A nanobody against a RelE/ParE family toxin

The target was a RelE/ParE family toxin from a type II toxin-antitoxin system of the Terrabacteria group. Its site combined a stretch of strand, helical surfaces and adjoining loops, with hydrophobic side chains lying among acidic ones.

Target sequence: MYEIIFYDTADGKCPVQDFLDSLDSKFLAKTLRTIDLLETNGPLLREPYSKPLENGIFELRTKHGSDINRVFYFFIIGQKIILTNGIIKKTNKTPKSAIDLAKKYKTDYEWRHRNEQL

Starting nanobody: QVQLVESGGGLVQSGDSLRLSCTASGRTFSGYYLGWYRQAPGKRRELVADIFTKSLINYADSVKGRFTISRDNTKDTVYLQMNSLKPEDTAVYYCNAVKFKSSVHYWGKGTQVTVSS

The two are predicted to dock like this:
Amino acid sequence: MYEIIFYDTADGKCPVQDFLDSLDSKFLAKTLRTIDLLETNGPLLREPYSKPLENGIFELRTKHGSDINRVFYFFIIGQKIILTNGIIKKTNKTPKSAIDLAKKYKTDYEWRHRNEQL
Amino acid sequence: QVQLVESGGGLVQSGDSLRLSCTASGRTFSGYYLGWYRQAPGKRRELVADIFTKSLINYADSVKGRFTISRDNTKDTVYLQMNSLKPEDTAVYYCNAVKFKSSVHYWGKGTQVTVSS
């Protein structure tokens, strides 16, 4: 079982919390169940729920009607998963801007926690 | 370690309003369920309200329509707006935080709310 951690920016904002705040109750409930699957399965989670992207970034996918939301994440040492940001798009293709933002957040996280690794 | 500090309690008359605040120090509330519990003398501590997002809020039946919980993540603060207060609302009110998917609860020291008839 993995620990789910929400990424915070240096100034204290939490993009995933803001994203979850934007969801209606049904979409939120489905998204939380998908995060439960990620917690339980970790790196074993596969399509249709998870897809590897680039630079160690993964996307977690939740479908509700015609909408699909995507929450981006990466793994760190100690069976921990960092959720970086989320989006809703009706298309099957993940926007490059969302992936680039997740990469930026991963780099920021790794830099600020660089003295915590063994 | 999360330390929780409540404020806003006091002595008021029946029908009055109070607003409780609880601020975290030591770490952010990101990914936490935040809540208010209360305990009257001789009674068990009971949930008053909790919040994860604007779309996931629970209230005790006894306070529905009178109390409103909200959170401001930029200030790491949770609020309880208590309207139309009754003597039955008299209790020590405790702030509570529990991380998403955790069983470890953090508690404030409590703030007294007393509602006279």

Residues are numbered sequentially along each chain, not by an antibody scheme. All structures and binding outcomes here are computed predictions, with no measurements behind them.

At the start, the binder's CDR1 lay against target Asp8, Cys14 and Gln17. CDR2 met target Phe6 and several residues from Gln17 to Leu28, while CDR3 reached target Glu3, Leu32, Ile35, Asp36 and Glu39.

The first design carried T28L/S30G in CDR1. Both original residues hydrogen-bonded to target Asp8, and the serine also rested on Cys14. Predicted binding was improved, and this became the running best. The new leucine lay against target Asp8 and Gly12, while the glycine grazed Phe6, Cys14 and Gln17. Glycine may have let the loop settle well enough to offset the lost hydrogen bonds, although the two mutations were not separated.

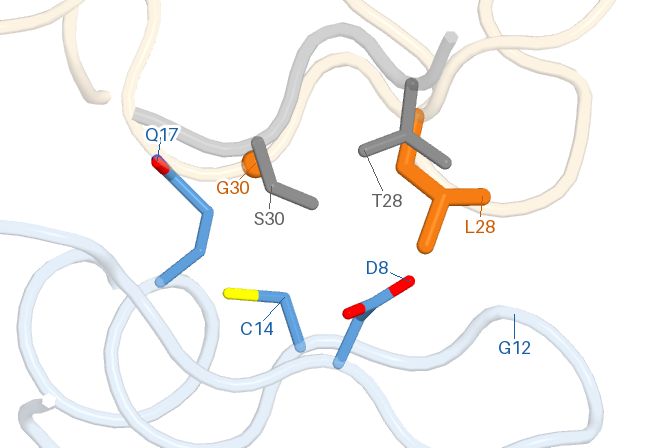
T28L/S30G, with old side chains in gray, new ones in orange, and target Asp8, Gly12, Cys14 and Gln17 in blue. Throughout, dashed lines are the polar contacts of just the one model drawn; some don't hold up in repeat predictions, and the text doesn't count them.

G30N/K101G replaced that glycine and a CDR3 lysine that formed salt bridges with target Asp36 and Glu39. The design was predicted to bind more weakly and was dropped. The asparagine touched target Cys14, and binder Gly101 hardly reached Glu39. Removing a positive charge beside two carboxylates was a plausible cost, though the asparagine may have contributed.

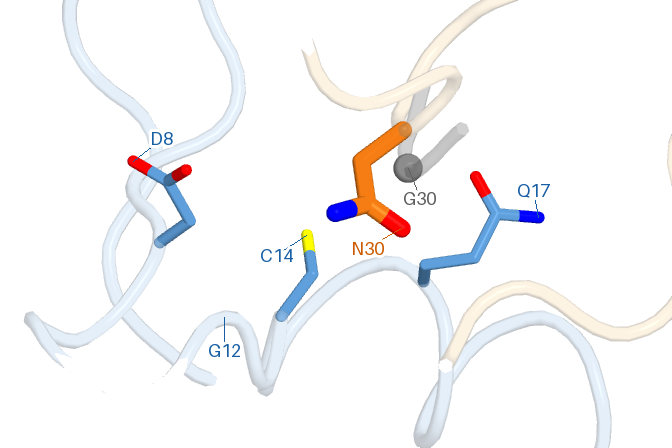
G30N beside target Asp8, Gly12, Cys14 and Gln17.

H105S changed a CDR3 histidine that had no stable contact with the target. It was expected to enhance affinity and was carried forward. The serine made no lasting contact either. Elsewhere, binder Phe29 took over from binder Leu28 against target Asp8, and binder Lys101 gained target Ile35. Any benefit was probably indirect, perhaps through the way the loops sat.

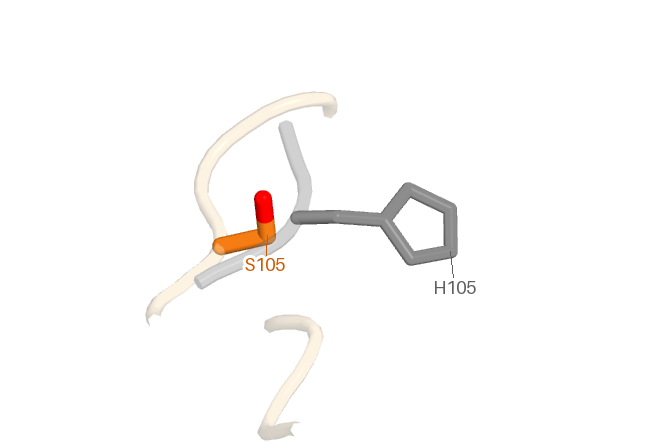
H105S, with no target residue near enough to be drawn.

K101Y exchanged the lysine, which lay along target Ile4 and Ile35 and paired with Asp36 and Glu39, for an aromatic residue. Predicted binding was greatly reduced. Tyrosine touched the same residues and hydrogen-bonded to target Asp36 and the Leu32 backbone, but the salt bridges were gone, and binder Phe100 lost target Ile4 and Ile35. Neutral hydrogen bonds apparently could not replace charge pairing on this acidic helix.

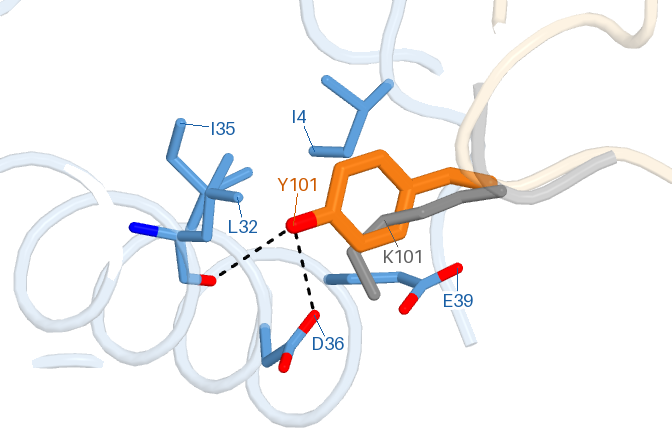
K101Y among target Ile4, Leu32, Ile35, Asp36 and Glu39.

L56P altered a CDR2 leucine that only brushed target Leu28 and Leu32. The mutation was predicted to be damaging. Proline held no steady contact, and neighboring binder Ser55 lost both its hydrogen bond to the target Leu23 backbone and its contact with Ser25. Proline restricts the backbone and lacks an amide hydrogen, so it may have distorted the loop.

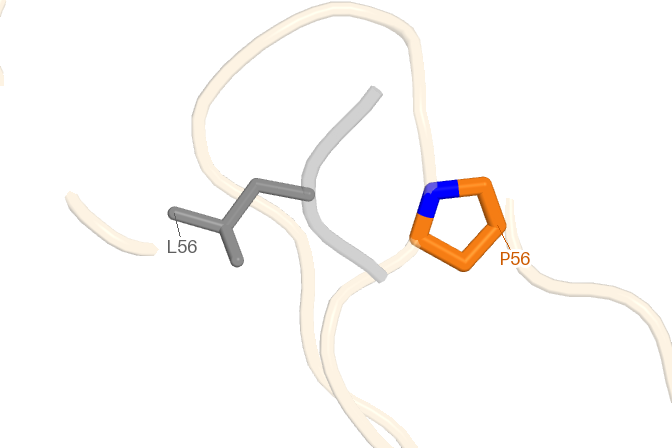
L56P, with the earlier binder laid onto the new pose and no target residue close enough to draw.

T53K/F100V changed two loops at once. Binder Thr53 sat against target Leu20, Asp21 and Leu28, and binder Phe100 against target Ile4, Phe6, Leu32 and Ile35. The pair was expected to reduce affinity sharply. The complex could not be modelled reliably, so no new contacts could be assigned. A long charged chain beside leucines and a smaller residue on the hydrophobic patch were both possible causes.

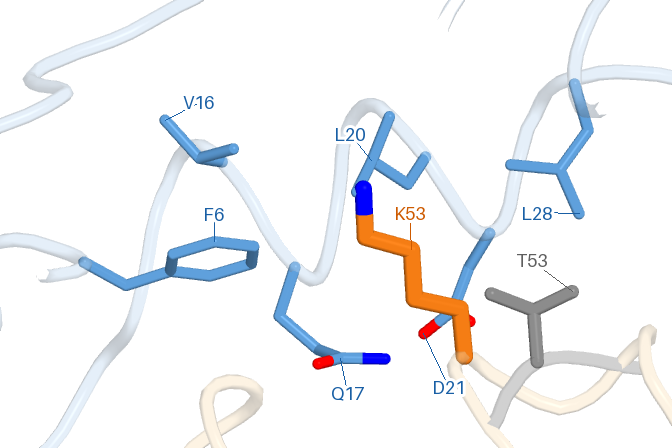
T53K laid onto the earlier design's pose, near target Phe6, Gln17, Leu20, Asp21 and Leu28.

G30F/T53I put larger hydrophobic residues in place of the glycine near target Cys14 and the threonine on target Leu20, Asp21 and Leu28. This design was predicted to bind far more weakly. The phenylalanine spread over target Asp8 and Gly12 through Cys14, and the isoleucine added Gln17. Binder Lys54 gained a backbone hydrogen bond to target Asp21, but binder Phe52 lost target Leu20 and binder Ser55 lost its hydrogen bond. The added bulk seemed to displace useful contacts.

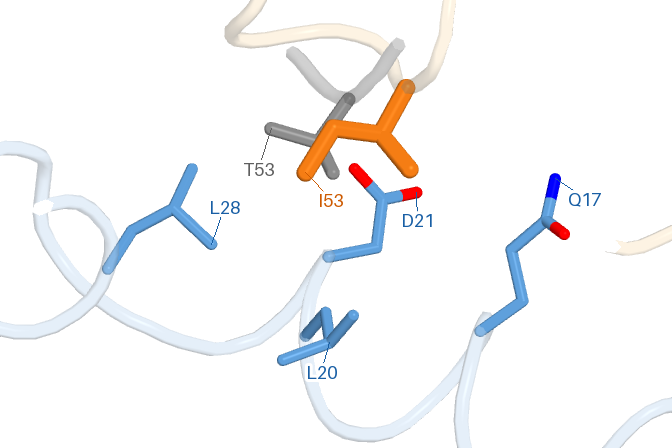
T53I against target Gln17, Leu20, Asp21 and Leu28.

F100L, on its own, removed the aromatic ring that covered target Ile4, Phe6, Leu32 and Ile35. Predicted binding was reduced. Leucine reached only Phe6 and Leu32 of that patch, and binder Lys101 lost target Ile35 and its salt bridge to Glu39. Hydrophobic character alone appeared insufficient: the ring probably spanned the patch and helped position the adjacent lysine.

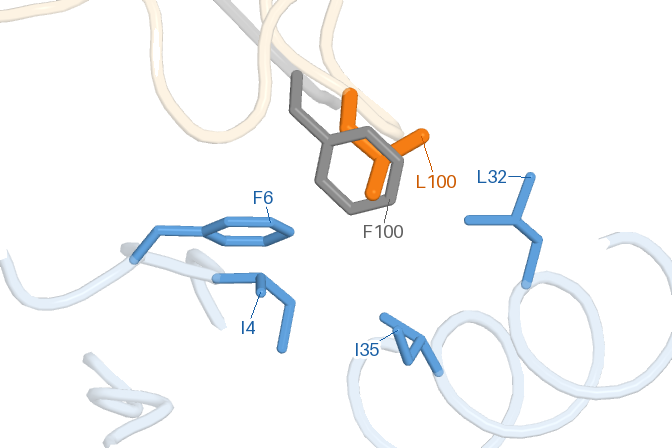
F100L facing target Ile4, Phe6, Leu32 and Ile35.

G30D/L56F replaced two lightly engaged residues, the glycine near target Phe6, Cys14 and Gln17 and the leucine near target Leu28 and Leu32. The combination was predicted to be highly damaging. The aspartate touched target Cys14, the new ring only skimmed target Leu28, and binder Phe29 left target Asp8. A carboxylate near Asp8 may have been repelled, though its share of the loss was not isolated.

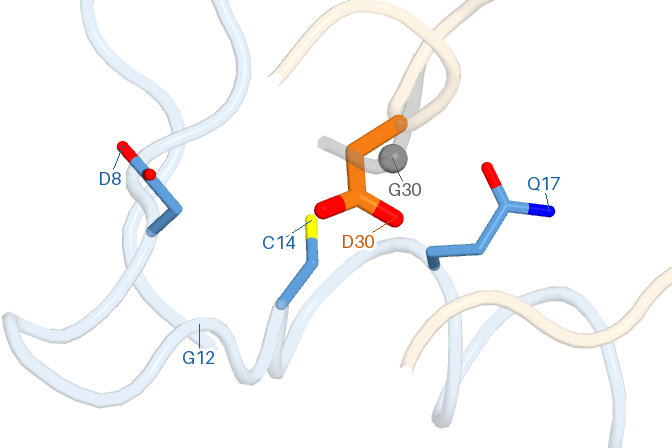
G30D near target Asp8, Gly12, Cys14 and Gln17.

G30F/Y32L changed the same glycine along with binder Tyr32, both in glancing contact with target Gln17. The design was expected to reduce affinity. Phenylalanine lay on target Gly12, Cys14 and Gln17, while the leucine found no steady partner. Binder Phe29 again lost target Asp8, and binder Lys101 lost target Ile35, suggesting that the new packing came at a cost to the fit elsewhere.

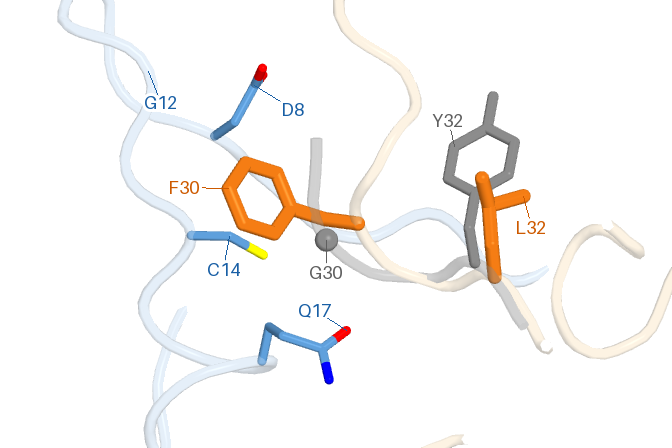
G30F/Y32L with target Asp8, Gly12, Cys14 and Gln17.

F29Y/K54M altered a phenylalanine resting on target Asp8 and Gly12 and a lysine at the fringe of target Asp21. Predicted binding was essentially unchanged, so the running best stayed. The tyrosine lay along target Gly12, Lys13 and Cys14 and hydrogen-bonded to Asp18, while the methionine made no stable contact. Either both positions were permissive or their effects cancelled.

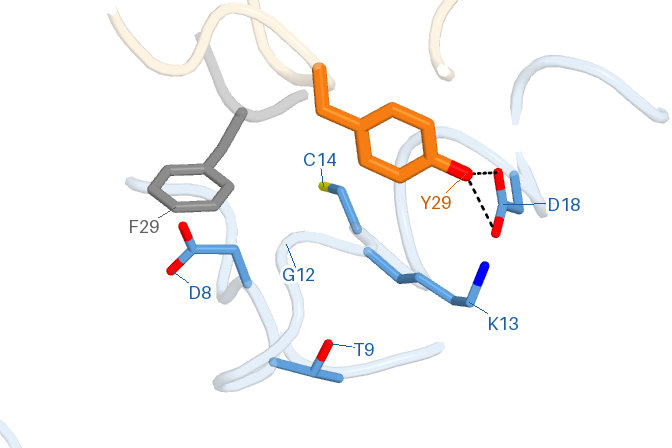
F29Y beside target Asp8, Gly12, Lys13, Cys14 and Asp18.

S55I/L56I replaced the serine that bonded to the target Leu23 backbone and touched Ser25, together with the leucine that grazed target Leu28 and Leu32. The design was predicted to bind more weakly. Both isoleucines met target Leu28, and binder Ile55 also touched Asp24 and Ser25. At target Asp21, binder Lys54 gained a backbone hydrogen bond while binder Thr53 lost contact. The extra packing may not have repaid the loss of the serine's hydrogen bond.

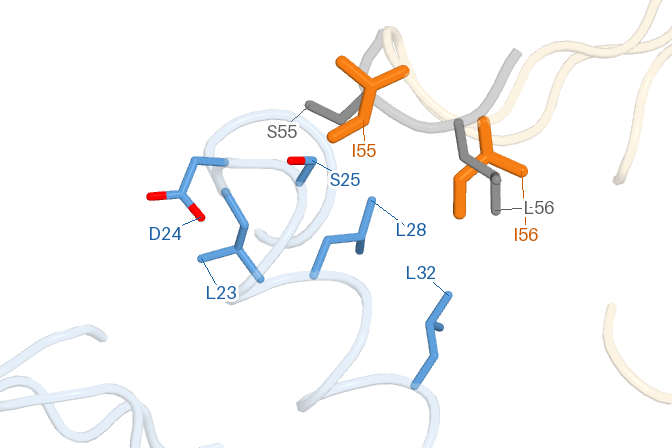
S55I/L56I near target Leu23, Asp24, Ser25, Leu28 and Leu32.

G31Y/Y32H changed a glycine that made a backbone hydrogen bond to target Gln17 and the tyrosine that brushed the same residue. Predicted binding was severely reduced. No dependable pose emerged, leaving the cause uncertain. With the binder backbone so close to the target at position 31, there may have been no room for a ring.

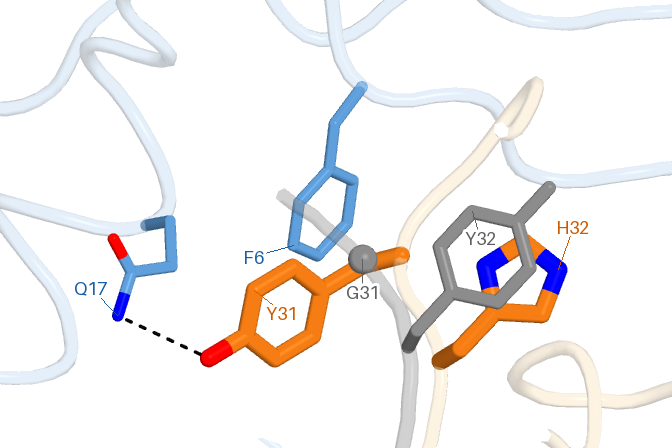
G31Y/Y32H with target Phe6 and Gln17.

L28T/I57T restored the starting threonine in CDR1 and changed an isoleucine in CDR2. Neither outgoing residue had a steady target contact in the running best. The design was predicted to bind more tightly and became the new running best. Binder Thr28 hydrogen-bonded to target Asp8 and touched Gly12, binder Phe29 gave up Asp8, and binder Thr57 stayed off the target. The recovered bond was a likely contributor, although an indirect effect of I57T could not be excluded.

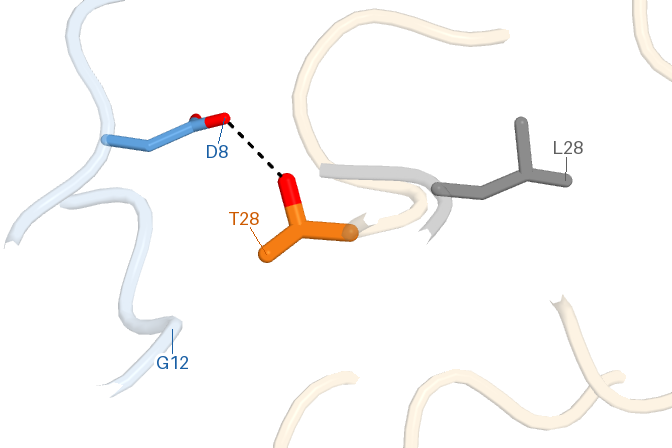
L28T next to target Asp8 and Gly12.

T53H put a ring where threonine fitted against target Leu20, Asp21 and Leu28. It was expected to reduce affinity. Histidine hydrogen-bonded to the backbone of target Leu20 and Leu23, but binder Ser55 lost its own bond to Leu23, and binder Thr28 lost its bond to target Asp8. Together with the lysine and isoleucine designs, this suggested a space best suited to a small residue.

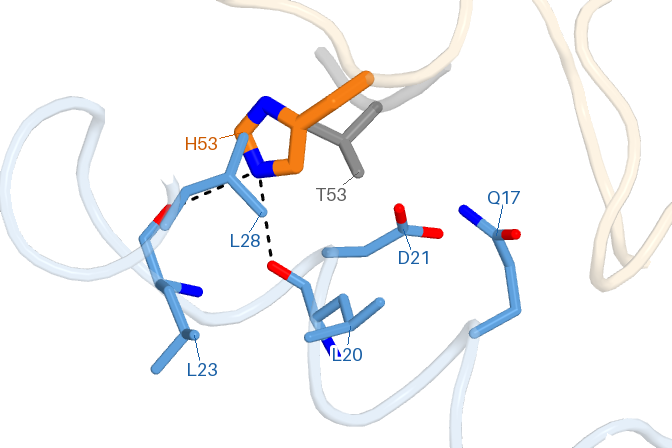
T53H among target Gln17, Leu20, Asp21, Leu23 and Leu28.

Y32K/F100W replaced the tyrosine at the edge of target Gln17 and enlarged the ring on target Ile4, Phe6, Leu32 and Ile35. The pair was predicted to be very damaging. The lysine only grazed Gln17, while tryptophan retained just target Ile4, which binder Lys101 lost. The indole was probably too large to seat on the patch, though Y32K may have added to the loss.

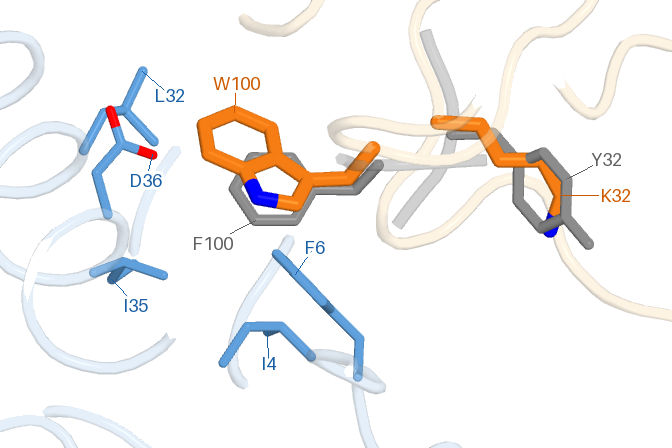
Y32K/F100W with target Ile4, Phe6, Leu32, Ile35 and Asp36.

G30L changed only the glycine, then in faint contact with target Phe6, Asp8, Cys14 and Gln17. The design was predicted to bind much more weakly. Leucine pressed against target Lys13, Cys14 and Gln17, and binder Thr28 lost both target Asp8 and Gly12. This single mutation supported the idea that CDR1 needed glycine's small size or backbone freedom here.

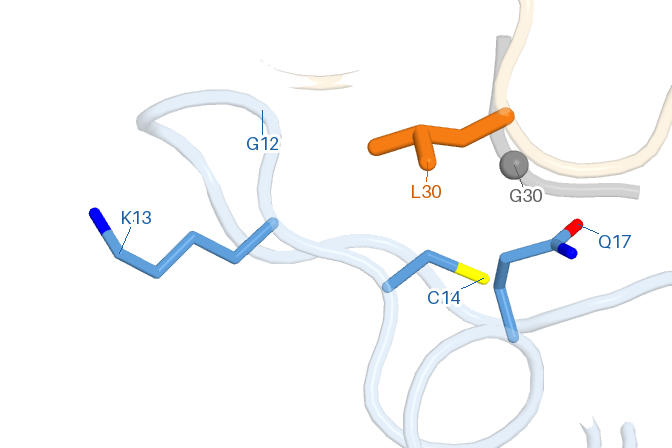
G30L against target Gly12, Lys13, Cys14 and Gln17.

T28P/G30N replaced the threonine that bonded to target Asp8 and touched Gly12, along with the glycine skimming target Cys14 and its surroundings. Predicted binding was strongly reduced. Proline scarcely reached Asp8, while asparagine bonded to the target Gly12 backbone and touched Cys14 and Gln17. Losing the hydroxyl and stiffening the loop probably outweighed those additions.

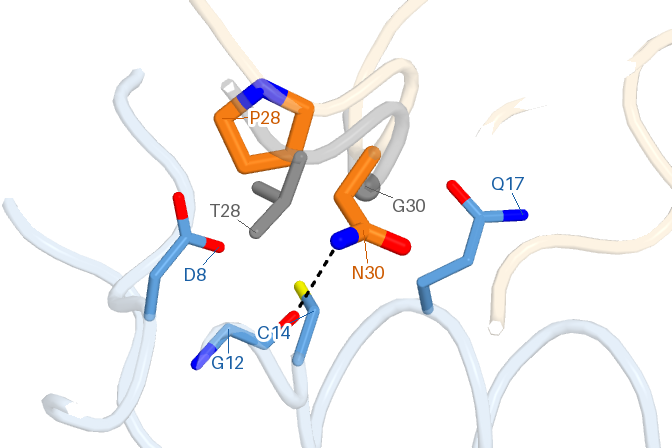
T28P/G30N beside target Asp8, Gly12, Cys14 and Gln17.

The best design overall was the one produced by L28T/I57T. It differed from the start by S30G/I57T/H105S, had a confidently modelled interface, and was predicted to bind far more tightly than the starting nanobody.

Final nanobody: QVQLVESGGGLVQSGDSLRLSCTASGRTFGGYYLGWYRQAPGKRRELVADIFTKSLTNYADSVKGRFTISRDNTKDTVYLQMNSLKPEDTAVYYCNAVKFKSSVSYWGKGTQVTVSS

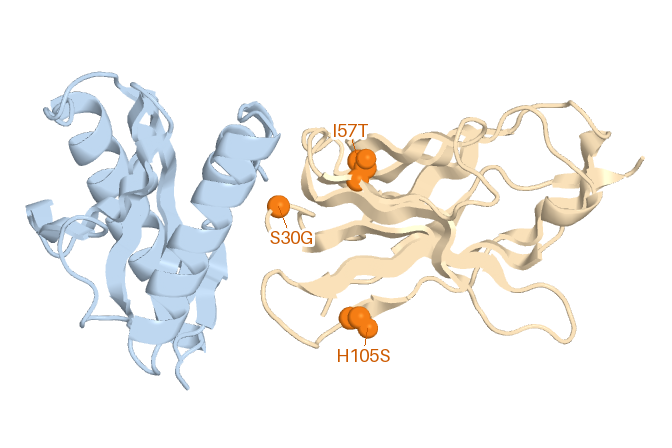
The final complex, with the target in pale blue, the binder in pale orange and side chains that differ from the start as orange spheres.

In CDR3, the predictions favored phenylalanine at binder position 100, spanning target Ile4, Phe6, Leu32 and Ile35, and lysine at 101, pairing with target Asp36 and Glu39. In CDR2, they favored a compact threonine at 53 against target Leu20, Asp21 and Leu28, and a serine at 55 bonding to the target Leu23 backbone, with binder Leu56 resting on target Leu28. Binder Phe52, on target Phe6, Gln17 and Leu20, and framework Asn73, bonded to target Asp21, also took part but were never varied.

In CDR1, the preferred arrangement was a hydroxyl at 28 for target Asp8, with glycines at 30 and 31 near target Gln17. Binder Ser105 was predicted to be advantageous without steady target contact, whereas binder Thr57 was never assessed alone. The predictions argued against side chains at binder position 30, bulk at 31 or 53, proline at 56, a smaller or larger residue at 100, and loss of the charge at 101. Added contacts from larger side chains repeatedly failed to improve predicted binding when they displaced the hydrogen bonds and salt bridges already in place.